The target is an EthD family reductase from Alphaproteobacteria. Its binding site is a patch of helices and loops where acidic side chains lie among small and nonpolar ones.

Target sequence: MARFDFIVLSRCTPGEEATFEKWYADQHLPDVCAIDGVEAARFTRIRFQKTVDLDAPEWGYLAIYTLDADDPQTVIDAIAELRGTDAMPLSDALNRDGMVQAIGETIATYP

Starting minibinder, 68 residues: LKRLVKKIAKKLKKEQEKVKNAKTRKEKLAAIVLTRRAFRQYLKDHGIPASPELLREFKRFLKNRYLN

Predicted complex (target, then binder):
């Protein structure tokens, strides 16, 4: 089993921050972490954002999932299948425009 | 923790039957997520703290029983 980090940069509908944060913490993180290979998660407010030569939105939020899987694509496919269904409902406060998803494999650590 | 998980799992037979009887991979995945949601609700309803260790133990229980 290899270790990966799956990150999500996401946007909240303006004015809906409390609803968005509650849904993410109470419902979405547990739903995603129910998938085999998703071992843990952190959901964070972005306090500083910088891009270089990229016209990017201000996301506001970063979710980090620790994956322990042979192939992280299996996890991504499972999320895509369940997203928006009763098993993984989405909040109306979630704005998917400009969402970024990326998976990194750990290839070095420090210390 | 394993004994507590097994005890609570007996209370969630209807949810687990959906996992057992799922006909597609999507149905099976959905049933697993919903069974874990029911587990969290059971803990809340009975005043049992939802510690990370307990949640991981139930996830392992379901994996060993339905995902191998």
């Amino acid at each position: 089993m290899a270790r990966f980090d799956f990150i999500v940069l996401s946007r909240c509908t303006p004015g809906e921050e409390a609803t968005f944060e509650k849904w993410y913490a109470d419902q979405h993180l547990p739903d995603v972490c129910a998938i085999d290979g998703v071992e843990a998660a952190r959901f964070t407010r972005i306090r500083f954002q910088k891009t270089v030569d990229l016209d990017a939105p201000e996301w506001g939020y970063l979710a980090i999932y620790t994956l322990d899987a042979d192939d992280p694509q299996t996890v991504i496919d499972a999320i895509a299948e369940l997203r928006g269904t009763d098993a993984m409902p989405l909040s109306d406060a979630l704005n998917r425009d400009g969402m970024v998803q990326a998976i990194g494999e750990t290839i070095a650590t420090y210390p | 923790l394993k004994r507590l998980v097994k005890k609570i799992a007996k209370k969630l037979k209807k949810e687990q039957e959906k996992v057992k009887n799922a006909k597609t991979r999507k149905e099976k995945l959905a049933a697993i997520v919903l069974t874990r949601r029911a587990f969290r609700q059971y803990l809340k309803d009975h005043g049992i703290p939802a510690s990370p260790e307990l949640l991981r133990e139930f996830k392992r229980f379901l994996k060993n029983r339905y995902l191998n």

The binder's second helix lies against target residues P30 to A34 and A78 to A87, while its third helix reaches the loop around target D36. The structures and binding changes described here are a computational model's predictions, not measurements. Each candidate makes replacements in the working design, the best one so far.

## Candidate 1

Q: What happens with K11E, R36Y and R56K, in the binder's first, second and third helices?

A: The calculation strongly favors the set, which becomes the working design. K56 forms a new salt bridge with target E39, and binder K59 gains packing against target A34. Y36 still rests on A34 but lacks the arginine's hydrogen bond to the target's C33 backbone. Position 11 makes no lasting contact either way. The new contacts may explain the gain, but no replacement can be credited alone.

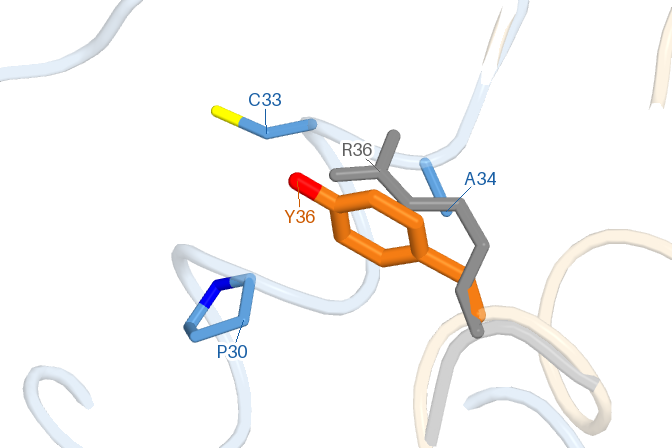
R36Y near target P30, C33 and A34, with the old side chain gray, the new one orange and target residues blue. Dashes in these pictures mark polar contacts in a single prediction; a bond that most other predictions lack is treated as absent in the text.

## Candidate 2

Q: How do K26Y, L29I and V33K fare in the second helix?

A: They are strongly disfavored. In the working design, K26 packs against target E81, L29 against A78 and L82, and V33 against D31, A34 and A87. The candidate cannot be placed reliably, so its contacts are unknown. A long, charged lysine may fit poorly in the valine's space.

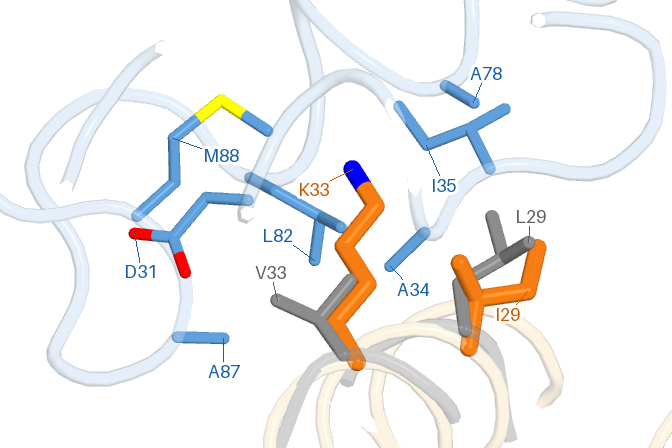
V33K and L29I overlaid on the earlier pose, near target D31, A34, A78, L82 and A87.

## Candidate 3

Q: What about R37K and R40W, farther along that helix?

A: The calculation heavily disfavors the pair. K37 keeps the salt bridge with target D31 but loses the arginine's hydrogen bonds to the target backbone at D86 and A87. W40 gives up the packing on target P30, and binder V33 loses contact with D31. Charge alone may be insufficient at 37, since arginine's broad tip can bridge partners that lysine's cannot.

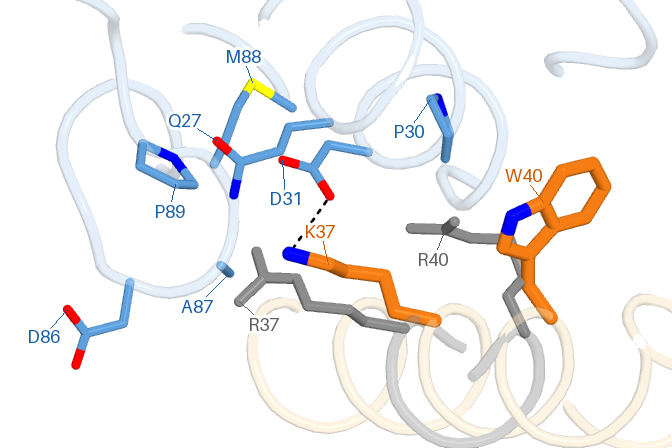
R37K and R40W beside target P30, D31, D86 and A87.

## Candidate 4

Q: What follows from combining V33L with R37I?

A: This candidate is strongly disfavored, and no dependable binding arrangement emerges. Isoleucine cannot supply R37's salt bridge or side-chain hydrogen bonds, while leucine may crowd the space between target A34 and A87.

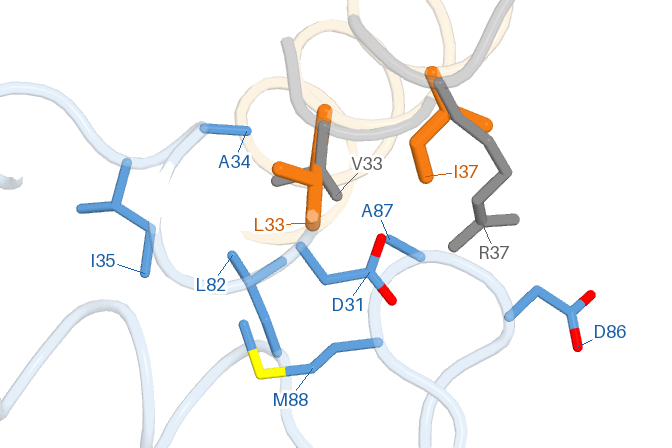
V33L and R37I with target D31, A34, D86 and A87.

## Candidate 5

Q: How does the calculation treat K26N, V33Y and R37N?

A: It disfavors them by a wide margin and leaves the binder's placement uncertain. Asparagine can form hydrogen bonds, but at 37 it is uncharged and probably too short to link target D31 with the D86 loop. Tyrosine also adds considerable bulk where valine sits against target alanines.

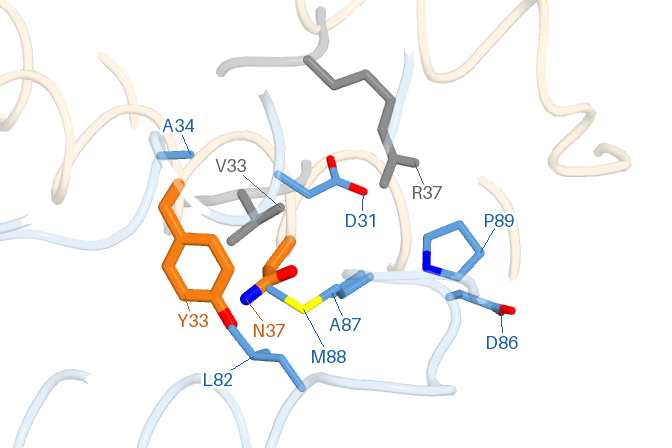
V33Y and R37N near target D31, A34, D86 and A87.

## Candidate 6

Q: What if I32V in the second helix accompanies K59E and L67E in the third?

A: The combination is heavily disfavored. K59 donates hydrogen bonds to the target backbone at C33, I35 and V38, whereas E59 cannot and only grazes C33 and V38. E67 puts a negative charge near target D36, where repulsion is likely. Position 32 brushes target A34 before and after, making the glutamates the likelier cause.

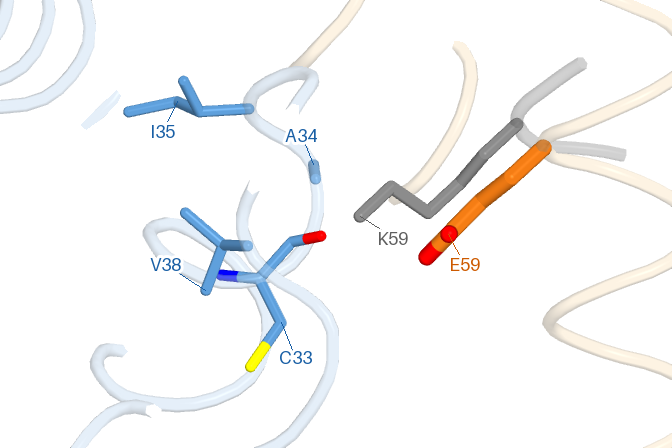
K59E beside target C33, A34, I35 and V38.

## Candidate 7

Q: Where do L29Q, Y36F and R40Q leave the design?

A: They are disfavored by the calculation. Polar Q29 trades leucine's packing on target A78 and L82 for glancing contact with I35 and L82, and Q40 hardly reaches target P30. F36 preserves the contact with target A34, but binder K56 loses its salt bridge. Looser packing along the second helix is a plausible cost.

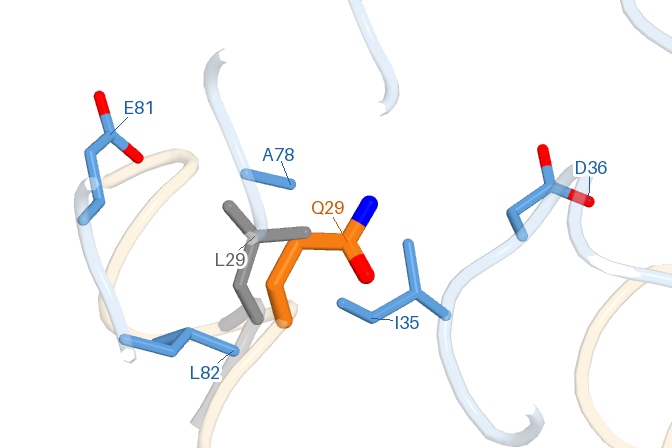
L29Q among target I35, A78, E81 and L82.

## Candidate 8

Q: What comes of the neighboring replacements Y36V and R37L?

A: The calculation strongly disfavors them and finds no convincing fit. Valine offers target A34 less surface than tyrosine does. Leucine would probably leave target D31 and the nearby loop backbone without the polar partner they have in R37.

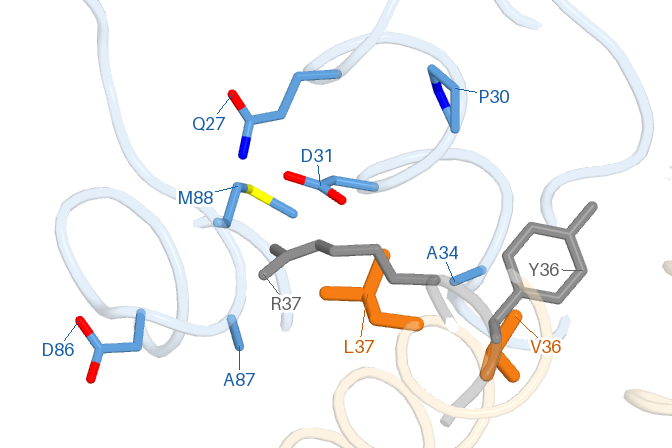
R37L and Y36V near target D31, A34, D86 and A87.

## Candidate 9

Q: How do L29Y, V33A and R37E compare with the working design?

A: They are sharply disfavored, with no trustworthy complex to inspect. E37 would face target D31 with a like charge in place of an opposite one. Enlarging L29 and shrinking V33 may also disturb their packing against the target's nonpolar patch.

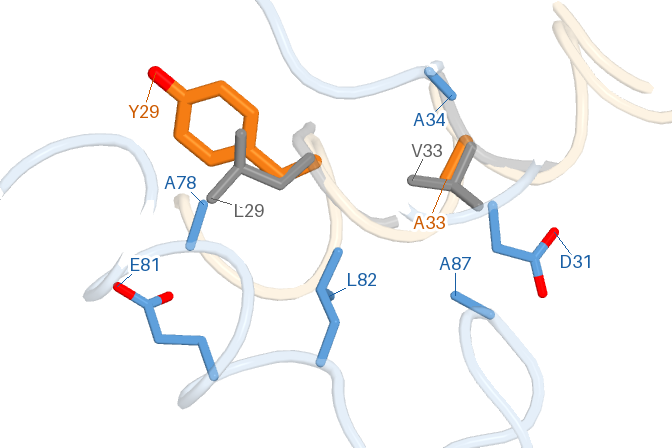
L29Y and V33A overlaid on the earlier pose, with target A34, A78, L82 and A87.

## Candidate 10

Q: What is the effect of R25K in the second helix and N64D in the third?

A: The pair is favored by the calculation and joins the working design. R25, which starts out paired with target E81, by now only skims target T74, and K25 has no stable partner. Position 64 makes no steady target contact before or after. The contacts at these positions do not explain the gain.

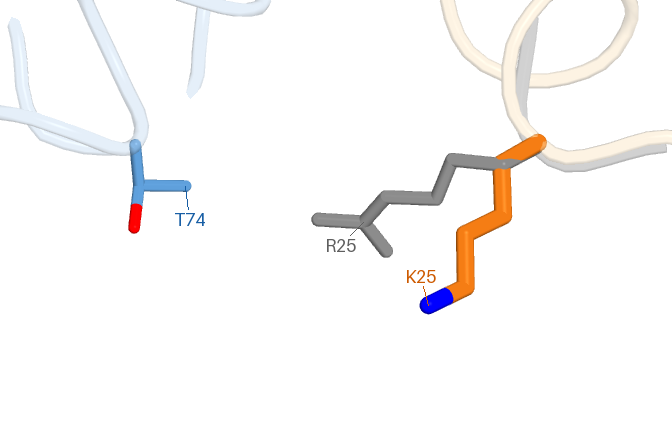
R25K near target T74.

## Candidate 11

Q: What happens when R37I is paired with K63A?

A: The calculation strongly disfavors the result and cannot settle on a placement. Both helices lose a positive charge that pairs with a target aspartate, R37 with D31 and K63 with D36. The nonpolar replacements presumably offer those acidic groups little in return.

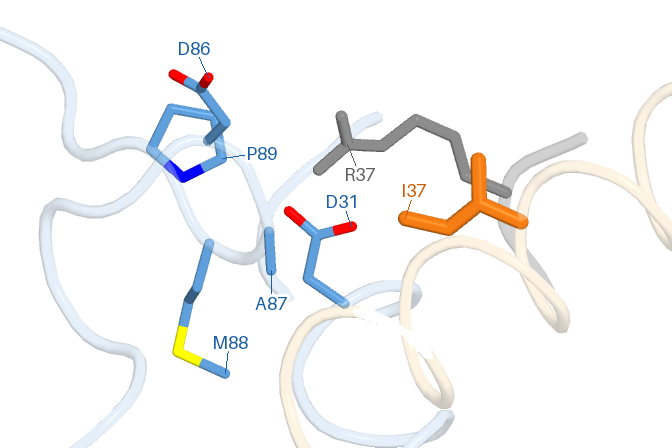
R37I beside target D31, D86 and A87.

## Candidate 12

Q: How does L29Y fare alongside K59G?

A: Together they are heavily disfavored. Y29 retains packing on target A78 but not L82. Glycine has no side chain to replace K59's hydrogen bonds or its contact with target A34, and binder K56 parts from target E39. Both helices appear to lose some of their hold.

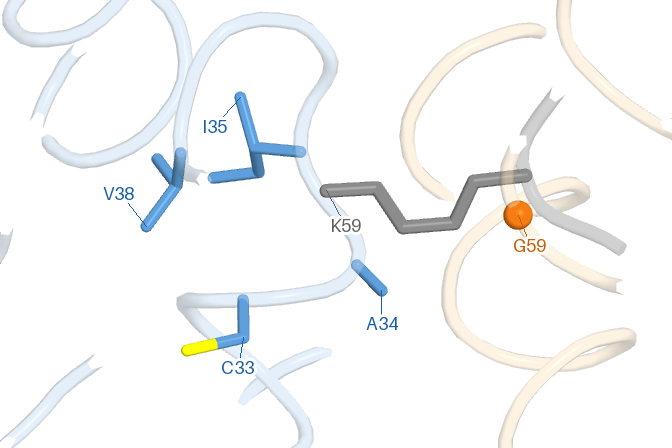
K59G with target C33, A34, I35 and V38.

## Candidate 13

Q: What do the charge changes L29K, R40Q and K56E bring?

A: A strongly disfavored candidate results, its position on the target unresolved. K29 would bring charge to nonpolar target A78 and L82, and E56 could repel target E39. Neutral Q40 cannot keep the salt bridge that R40 makes with target D31 in the working design.

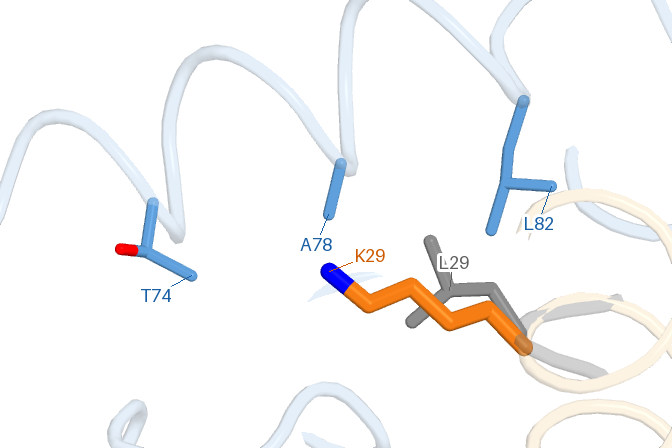
L29K overlaid on the earlier pose, near target T74, A78 and L82.

## Candidate 14

Q: What about the smaller side chains of L29V, I32V and K56S?

A: The calculation is about neutral, so the working design stays. V29 holds target L82 but loses A78, and position 32 still just brushes target A34. S56 drops the salt bridge with target E39, and binder L67 no longer packs against target D36. These lost contacts seem dispensable here, which cautions against crediting the E39 bridge for the gain in candidate 1.

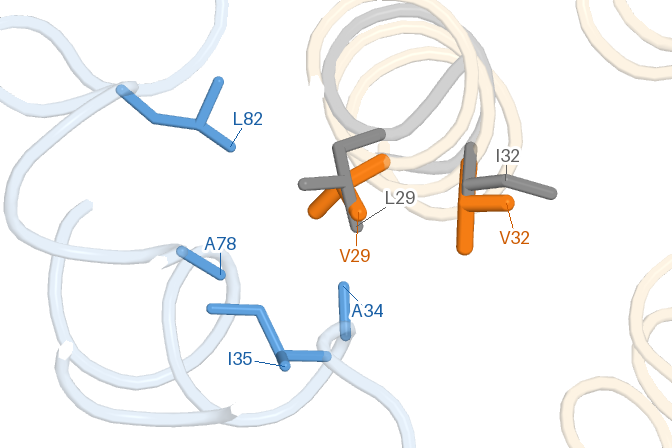
L29V and I32V beside target A34, I35, A78 and L82.

## Candidate 15

Q: And if L29V comes with R40W and K59S?

A: This set is strongly disfavored and yields no reliable arrangement. W40 cannot form a salt bridge with target D31, and S59 is probably too short to reach the backbone that lysine contacts. Since candidate 14 tolerates L29V, the other replacements are the likelier cause.

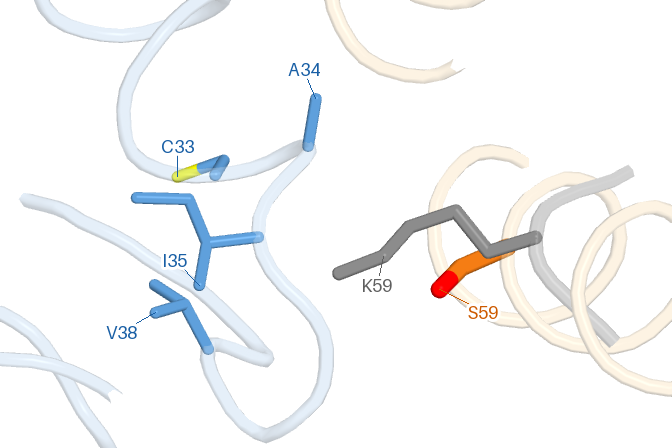
K59S near target C33, A34, I35 and V38.

## Candidate 16

Q: How are the aromatic replacements K26Y, R37H and K59W received?

A: The calculation disfavors them heavily, leaving the new contacts undetermined. Histidine is shorter than arginine and mostly neutral, so it probably serves target D31 poorly. Rigid tryptophan is unlikely to reproduce K59's hydrogen bonds. The effect of Y26 beside target E81 cannot be separated out.

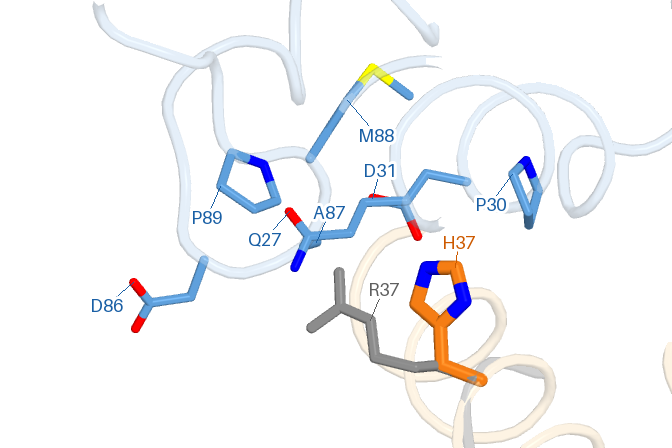
R37H overlaid on the earlier pose, with target D31, D86 and A87.

## The resulting design

Candidate 10 is the best overall, strongly favored over the start by the calculation. It carries K11E, R36Y and R56K together with R25K and N64D.

Final sequence: LKRLVKKIAKELKKEQEKVKNAKTKKEKLAAIVLTYRAFRQYLKDHGIPASPELLKEFKRFLKDRYLN

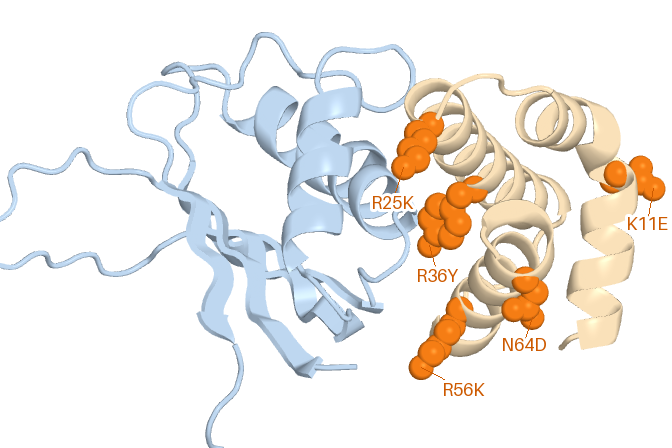
The whole final complex, with the target pale blue, the binder pale orange and side chains that differ from the start as orange spheres.

The predictions favor a binder with long, positive side chains around a compact nonpolar patch. Arginine at 37 links target D31 to the D86 and A87 backbone, and lysine at 59 reaches the target backbone at C33, I35 and V38. Every candidate replacing either is strongly disfavored, although each also carries other replacements. Binder R40 and K63 add salt bridges with target D31 and D36, while the one from K56 to target E39 appears optional.

For packing, the predictions favor valine at 33 against target A34 and A87, and an aliphatic residue such as leucine or valine at 29 against target L82. Binder K26, L34, Y36 and L67 complete the modelled surface. They argue against acidic residues facing the target's acidic groups, polar residues at 29, extra bulk at 33, and short, nonpolar or aromatic substitutes for R37 and K59.